# Nanobody mutations against a Clostridiaceae DUF2004 protein

A tyrosine on a β-strand lies at the heart of this site on the DUF2004 domain-containing protein from Clostridiaceae, accompanied by other aromatic side chains and many acidic ones. The binder is a 121-residue nanobody. All structures and outcomes described here are computed predictions, untested by experiment.

Target sequence: MLDKNTIIQNLQNEGLDEIDEIEYDDEDVIVLNFFYTFDETELDAARQFANDNAEEEKTEDEWYEECFLPYLTDMAADNIKDIVDEIGEKFDLEGEFILYEMDRDYHDQCECILVLTKKGKDVDIEQILEEIEQ

Starting nanobody: EVQLLESGGGEVQPGGSLRLSCAASGFSVPNSLLHWYRQAPGKQREWVSTIFIHSRTKYASSVKGRFTISRDNAKNTLYLQMSSLRAEDTAVYYCAKQTPIISSEPGDLYWGQGTLVTVKP

Computed backbone of the complex, before any changes:
Amino acid sequence: MLDKNTIIQNLQNEGLDEIDEIEYDDEDVIVLNFFYTFDETELDAARQFANDNAEEEKTEDEWYEECFLPYLTDMAADNIKDIVDEIGEKFDLEGEFILYEMDRDYHDQCECILVLTKKGKDVDIEQILEEIEQ
Amino acid sequence: EVQLLESGGGEVQPGGSLRLSCAASGFSVPNSLLHWYRQAPGKQREWVSTIFIHSRTKYASSVKGRFTISRDNAKNTLYLQMSSLRAEDTAVYYCAKQTPIISSEPGDLYWGQGTLVTVKP
């Protein structure tokens, strides 16, 4: 059985917000749900990127959908991957995660599902998501 | 198969209340990212509220403080409690399920058929 409490505490120490476990019927698999919360520096970087890349004639929709939101999603994914890789080395686990799209009206946080498994276990995160959503 | 069925719409006076329901089948309401949207006659569909898998909620500024999104996990049902209703709240209300980003492809939205809310002037 994986040491869930210690793993969750380490993820929280790395800054992942409001971590909950989703029940899953496999003792070698941990399914976690949390938010990645952007600070003002990260939001400013995304705004700067969108201003630089959306140019003056782009619509407000294109500014958000093609530049601002993808930048935030990519940043969250990169940061989460680094955290998951660190945890994986420490606890001898493999991790996969997925993100949900944000919107112009709710973009300060990105919801994530993370699946952690023992190394060598063949896991399909899409299958796990389907099973959880059933 | 994913199915969403809205109910609870009707006519109401300004200042009145309604509770909309969205009965879900083919997926688990507590483990899904779910929304309410609405579409007024002649207008684009607009976001109203979201309940995250984590149970955190968010609201459009036009409805904040008047509408409450919630779910009943035992009934596998999503709700929208609407109070202090105004004429501008008149619309067809839709519930929606959002899937995650997979392999760099954006997620999909699965829609119900909608339920009409009419607030008399």
């Amino acid at each position: 059985m994986l040491d869930k409490n210690t793993i969750i505490q380490n993820l929280q120490n790395e800054g992942l917000d409001e971590i909950d476990e989703i029940e899953y019927d496999d003792e070698d698999v941990i399914v976690l749900n949390f938010f990645y919360t952007f600070d003002e520096t990260e939001l400013d970087a995304a705004r700067q990127f969108a201003n630089d890349n959306a140019e003056e004639e782009k619509t407000e929709d294109e500014w958000y959908e093609e530049c601002f939101l993808p930048y935030l999603t990519d940043m969250a994914a990169d940061n989460i991957k680094d955290i998951v890789d660190e945890i994986g080395e420490k606890f001898d686990l493999e991790g996969e995660f997925i993100l949900y799209e944000m919107d112009r009206d709710y973009h300060d946080q990105c919801e994530c599902i993370l699946v952690l498994t023992k190394k060598g276990k063949d896991v399909d995160i899409e299958q796990i998501l389907e099973e959880i959503e059933q | 198969e994913v199915q969403l069925l809205e109910s609870g719409g009707g006519e109401v006076q300004p200042g009145g209340s309604l509770r909309l329901s969205c009965a879900a089948s083919g997926f688990s309401v507590p483990n899904s990212l779910l929304h309410w949207y609405r579409q007024a006659p002649g207008k684009q569909r607009e976001w109203v509220s979201t309940i995250f898998i984590h149970s955190r909620t968010k609201y459009a500024s036009s409805v904040k403080g008047r509408f409450t999104i919630s779910r009943d996990n035992a009934k596998n049902t999503l709700y929208l409690q609407m109070s202090s209703l105004r004429a501008e709240d008149t619309a067809v209300y839709y519930c929606a399920k959002q899937t995650p980003i997979i392999s760099s492809e954006p997620g999909d939205l699965y829609w119900g058929q909608g339920t009409l809310v009419t607030v008399k002037p």

Numbering is sequential along each chain and follows no antibody scheme. Each design is made from, and compared with, the best one so far, called the reference.

## I101Y

In the presence of I101Y, predicted binding to the target is greatly diminished. In the reference, CDR3 residue I101 rests against target L99, Y100 and E101 and forms a backbone-to-backbone hydrogen bond with L99. The tyrosine variant has no reliable bound arrangement, so its contacts cannot be read. The ring may be too bulky for this close approach. I101 stays.

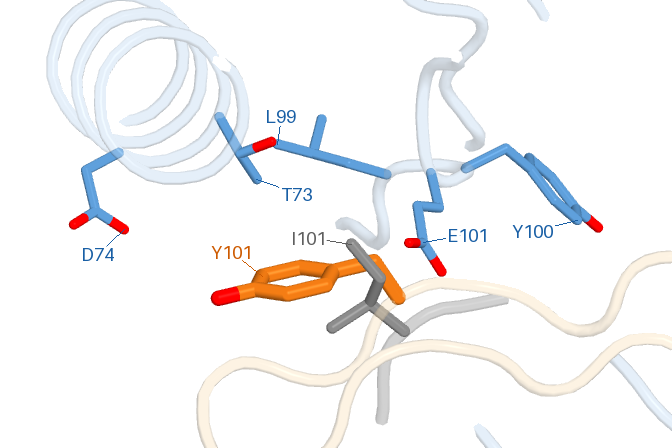
I101Y beside target L99, Y100 and E101, with the old side chain gray, the new one orange and target residues blue. Only one of the repeated predictions is pictured each time, with dashes for its possible hydrogen bonds; some don't hold up in repeat predictions, and the text doesn't count them.

## R56K

R56K is predicted to be favorable for binding. Lysine at this CDR2 position does what arginine does: it forms a salt bridge with target E18, lies against F35 and hydrogen-bonds to Q109. Elsewhere, binder S28 gains a hydrogen bond to target Q134, and binder G107 replaces Q98 as a partner of target E101. These small shifts do not clearly explain the gain. R56K joins the reference.

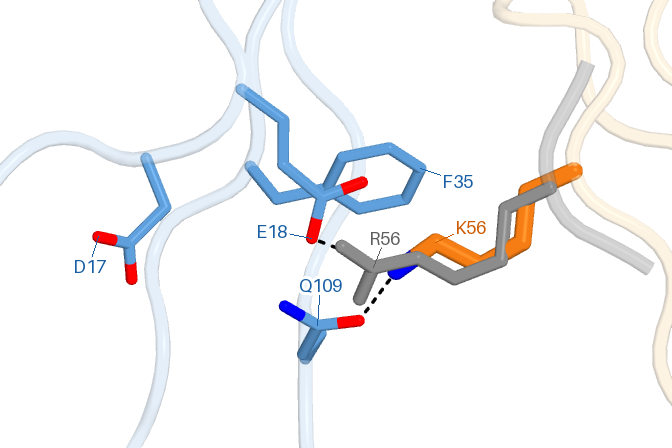
R56K with target E18, F35 and Q109.

## P100A

With P100A in place, modelled binding is far weaker than for the reference. The CDR3 proline sits against target I98 and Y100, whereas the alanine variant cannot be placed on the target with confidence. Proline probably supplies both a nonpolar surface and a restraint on the loop's shape, and it is retained.

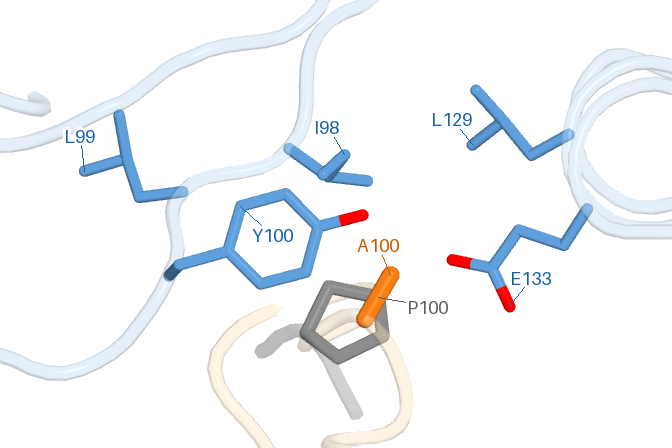
P100A with target I98, Y100 and L129.

## P30R

In the presence of P30R, computed binding appears enhanced. Neither residue makes a lasting target contact from this CDR1 position. Binder Q98 regains its hydrogen bond to target E101, while the S28 and G107 bonds that came with R56K disappear. The contacts leave the gain unexplained, though a freer backbone or added positive charge near an acidic target could help. The reference now carries P30R+R56K.

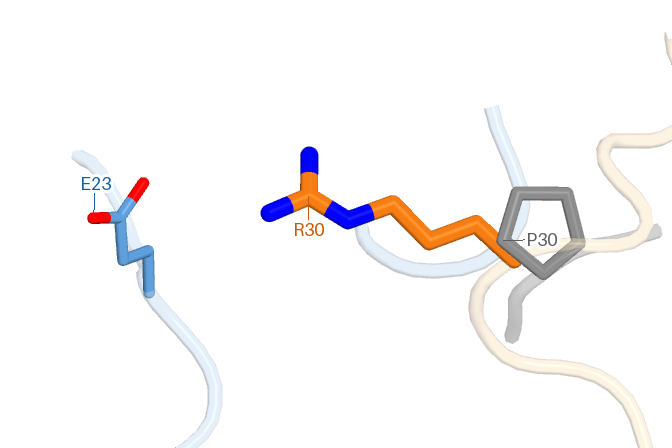
P30R with target E23.

## K56L

K56L has essentially no predicted effect on binding. Leucine keeps the contact with target F35 but gives up the salt bridge to E18 and the hydrogen bond to Q109. Those polar links may bring little net benefit, as is common where water competes for them. The reference keeps K56.

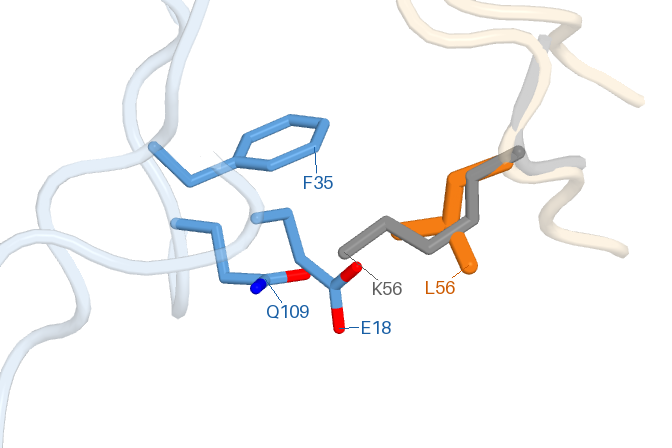
K56L with target E18, F35 and Q109.

## L33V+H35G

With L33V+H35G in place, binding is predicted to be much weaker than for the reference. In CDR1, valine still touches target Y100 as leucine does, while glycine loses the histidine's marginal contact with target Y106. Framework residue W47 gains a contact with target D103. Shrinking both side chains may loosen the packing around the two tyrosines, but neither mutation is isolated. Both are dropped.

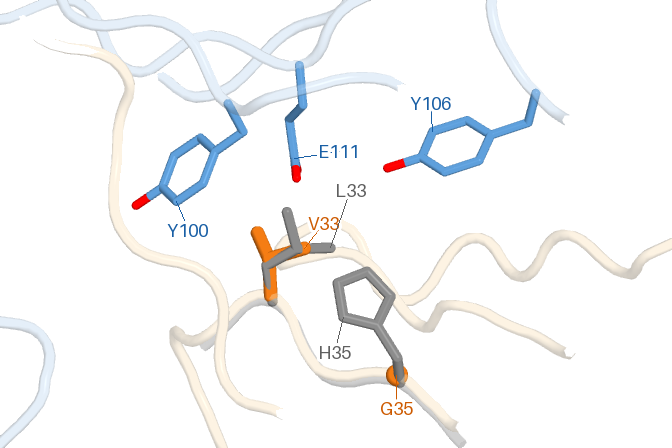
L33V+H35G with target Y100, Y106 and E111.

## G26M

In the presence of G26M, modelled binding appears unaffected. The CDR1 glycine only grazes target Q134, and methionine finds no stable partner, which suggests that the added side chain lies outside the interface. Binder H35 gains a hydrogen bond to target Y106 without evident benefit. G26 remains.

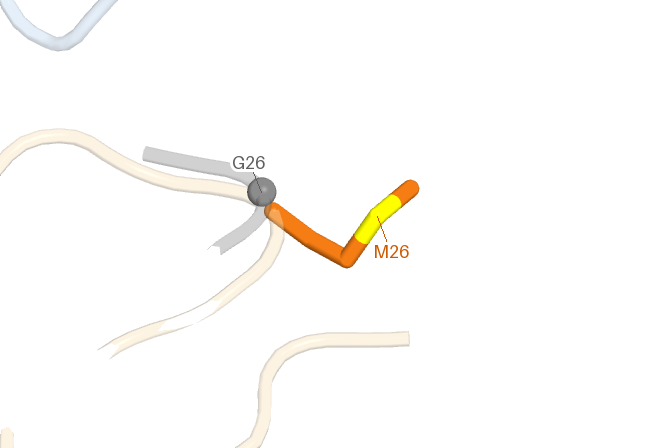
G26M, with no target residue near enough to be drawn.

## K56T

K56T is computed to be about neutral for binding. Threonine only brushes target E18 and F35, without lysine's salt bridge or its hydrogen bond to target Q109. Together with K56L, this suggests that the position needs neither a positive charge nor a long side chain. The reference is unchanged.

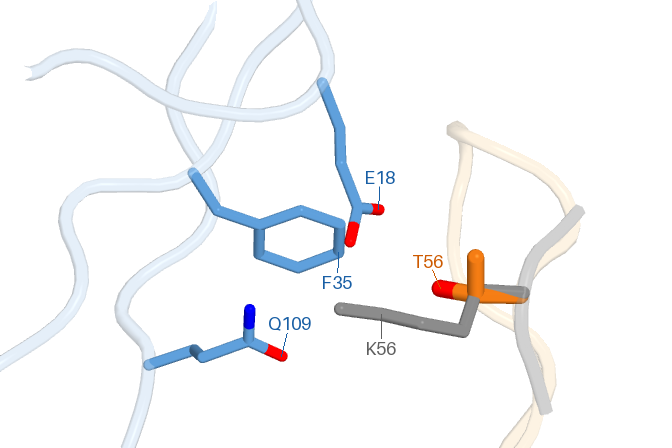
K56T with target E18, F35 and Q109.

## S32N+H54S

With S32N+H54S in place, predicted binding is stronger than for the reference. In CDR1, S32 scarcely reaches target E133, whereas asparagine lies against it and hydrogen-bonds to its backbone. The backbone of binder G26 also gains a bond to target Q134.

In CDR2, serine gives up the histidine's hydrogen bonds to target E18, D20 and N33, but keeps the contact with F35 and the backbone bond to E111. The gain could come from a closer hold on the target's C-terminus, from less crowding in CDR2, or from both. The pair is carried forward.

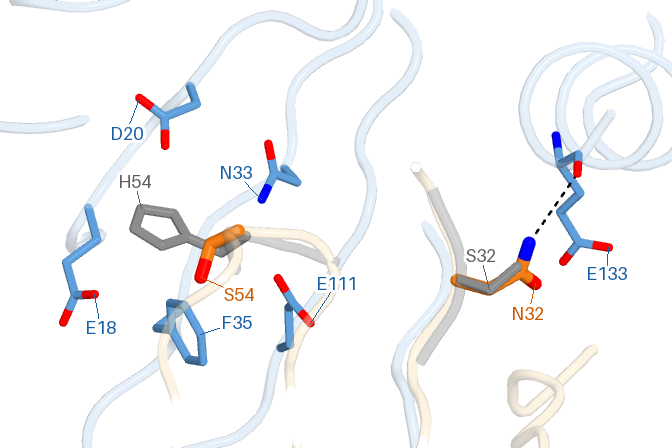
S32N+H54S with target E18, D20, F35, E111 and E133.

## I101T

In the presence of I101T, computed binding appears diminished. Threonine preserves the backbone hydrogen bond with target L99 but loses the packing that isoleucine has in this reference against T73, L99 and E101. A new contact between binder N31 and target I132 does not make up for it. Given I101Y as well, a medium-sized nonpolar side chain seems to fit best, and I101 stays.

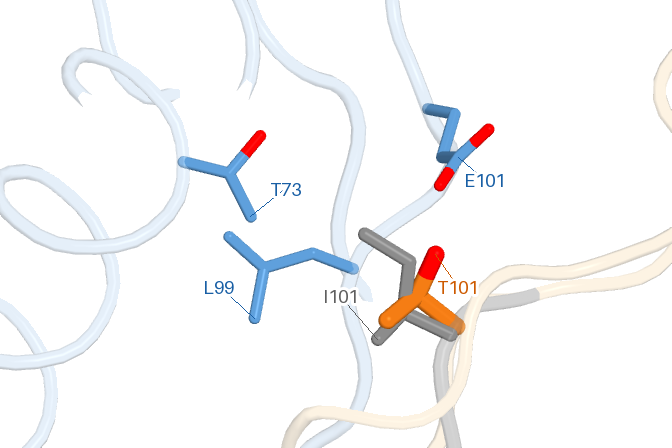
I101T with target T73, L99 and E101.

## N31Y+S54N

N31Y+S54N is predicted to be unfavorable. In CDR1, tyrosine trades a hydrogen bond to the backbone of target I132 for packing against I22 and I132. In CDR2, asparagine keeps serine's contacts and adds a backbone bond to target N33.

Although CDR3 gains contacts with target Y100 and E101, binder G26, S28 and N32 each lose a link to target E133 or Q134. A disturbed hold on the C-terminus is a plausible cause, but the two mutations' shares cannot be separated. Neither is kept.

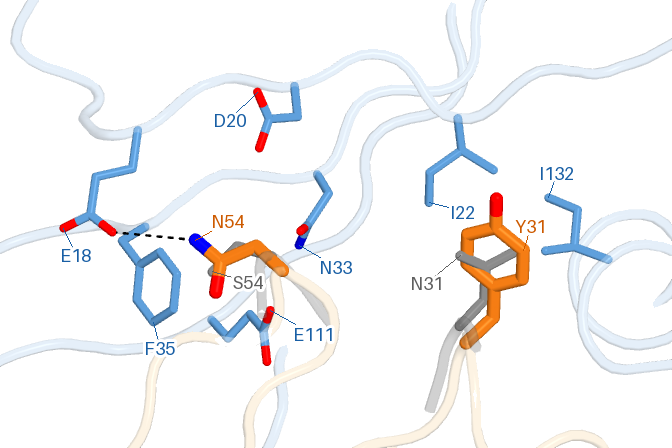
N31Y+S54N with target I22, N33, F35, E111 and I132.

## K56E+I102Y

With K56E+I102Y in place, modelled binding is far weaker than for the reference. Glutamate still touches target F35, but it puts a negative charge beside E18, where lysine forms a salt bridge. In CDR3, Y102 keeps isoleucine's contact with target E126 and adds I98, while binder I101 loses touch with target T73. Charge repulsion is a likely contributor, though this design alone cannot apportion the loss. Both mutations are dropped.

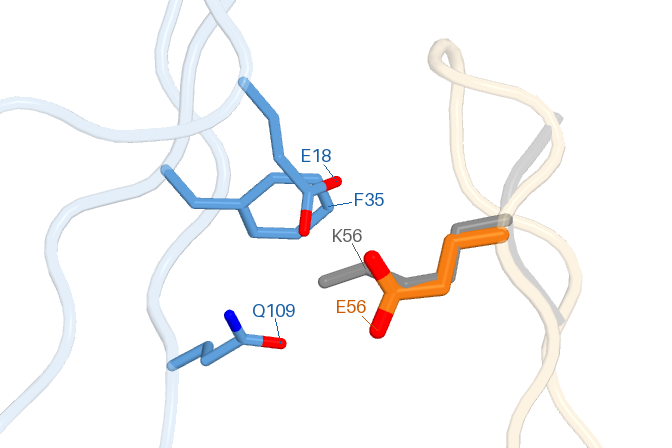
K56E with target E18, F35 and Q109.

## F52Q

In the presence of F52Q, predicted binding is sharply diminished. The CDR2 phenylalanine nestles among target F35, Y106 and E111, and glutamine reaches only F35. Binder S54 also loses its contacts with target F35 and E111. New polar links, from binder K56 to target D20 and from binder K58 to target Q109, do not compensate. The ring probably seats the whole loop on the aromatic patch, and F52 is retained.

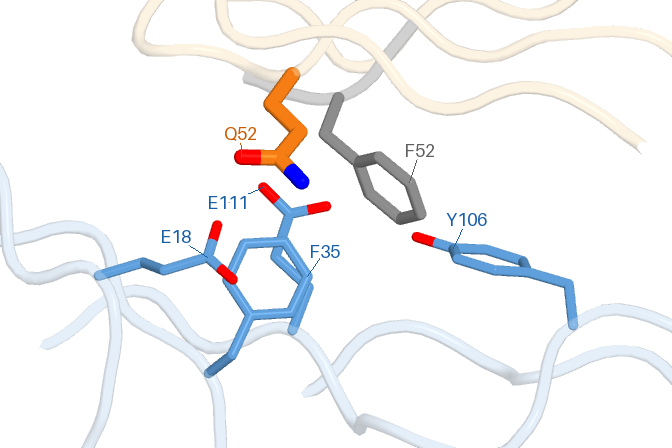
F52Q with target F35, Y106 and E111.

## L33Y

L33Y is computed to be unfavorable for binding. Tyrosine keeps leucine's contact with target Y100 and adds hydrogen bonds to Y106 and the backbone of E101, while binder G26 loses its bond to target Q134. The contacts do not readily explain the decline, although the larger ring might displace CDR1. L33 stays.

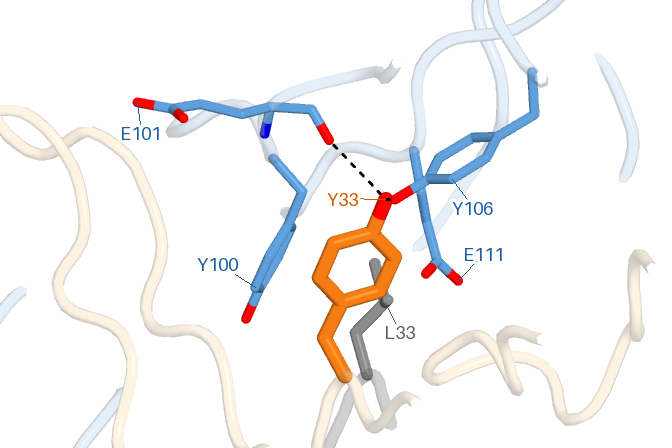
L33Y with target Y100, E101 and Y106.

## I102Y

With I102Y in place, binding is expected to be weaker than for the reference. Isoleucine touches only target E126, while tyrosine also reaches I98 and I125, so lost contact does not account for the result. The ring may be awkward for CDR3 to accommodate. The decline is smaller than with K56E+I102Y, which suggests that K56E adds its own penalty in that pair. I102 is kept.

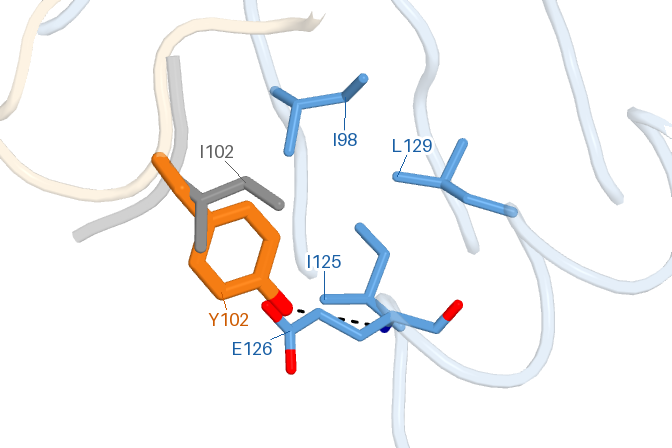
I102Y with target I98, I125 and E126.

## P30R+S32N+H54S+R56K

The best design overall carries P30R+S32N+H54S+R56K. Its predicted binding is far better than that of the starting nanobody, and its interface is modelled with confidence.

Final nanobody: EVQLLESGGGEVQPGGSLRLSCAASGFSVRNNLLHWYRQAPGKQREWVSTIFISSKTKYASSVKGRFTISRDNAKNTLYLQMSSLRAEDTAVYYCAKQTPIISSEPGDLYWGQGTLVTVKP

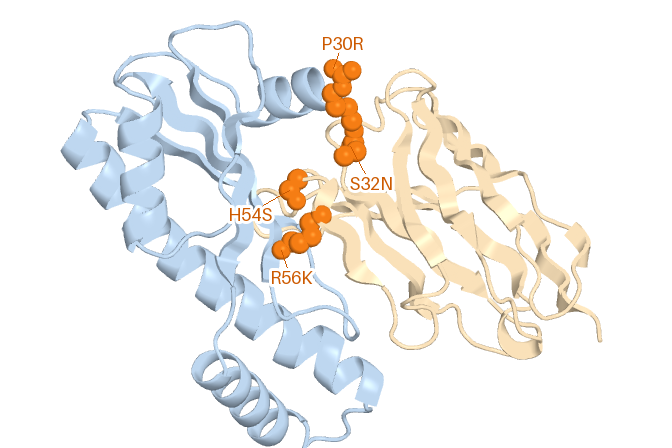
The whole final complex, with the target pale blue, the binder pale orange and the side chains that differ from the start as orange spheres.

## What this target wants from a binder

The predictions favor closely fitted nonpolar side chains at the center of the site. These are an aromatic ring at binder position 52 against target F35 and Y106, leucine at 33 against target Y100, and proline at 100 against target I98, Y100 and L129. Isoleucine is preferred at binder 101, where the backbone pairs with target L99, and over tyrosine at 102.

Around this center, the favored design uses binder G26, S28, N31 and N32 to hydrogen-bond to the target's last three residues, with a small serine at 54. Binder K56, K58 and K97 pair with target E18, D108 and E133, respectively, although leucine and threonine serve about as well at 56. Arginine does better than proline at binder 30 without a direct contact.

The predictions argue against a negative charge beside target E18, against tyrosine at binder 33, 101 or 102, and against giving up binder F52 or P100 or shrinking L33 and H35 together. Extra contacts alone do not reliably improve predicted binding to this target.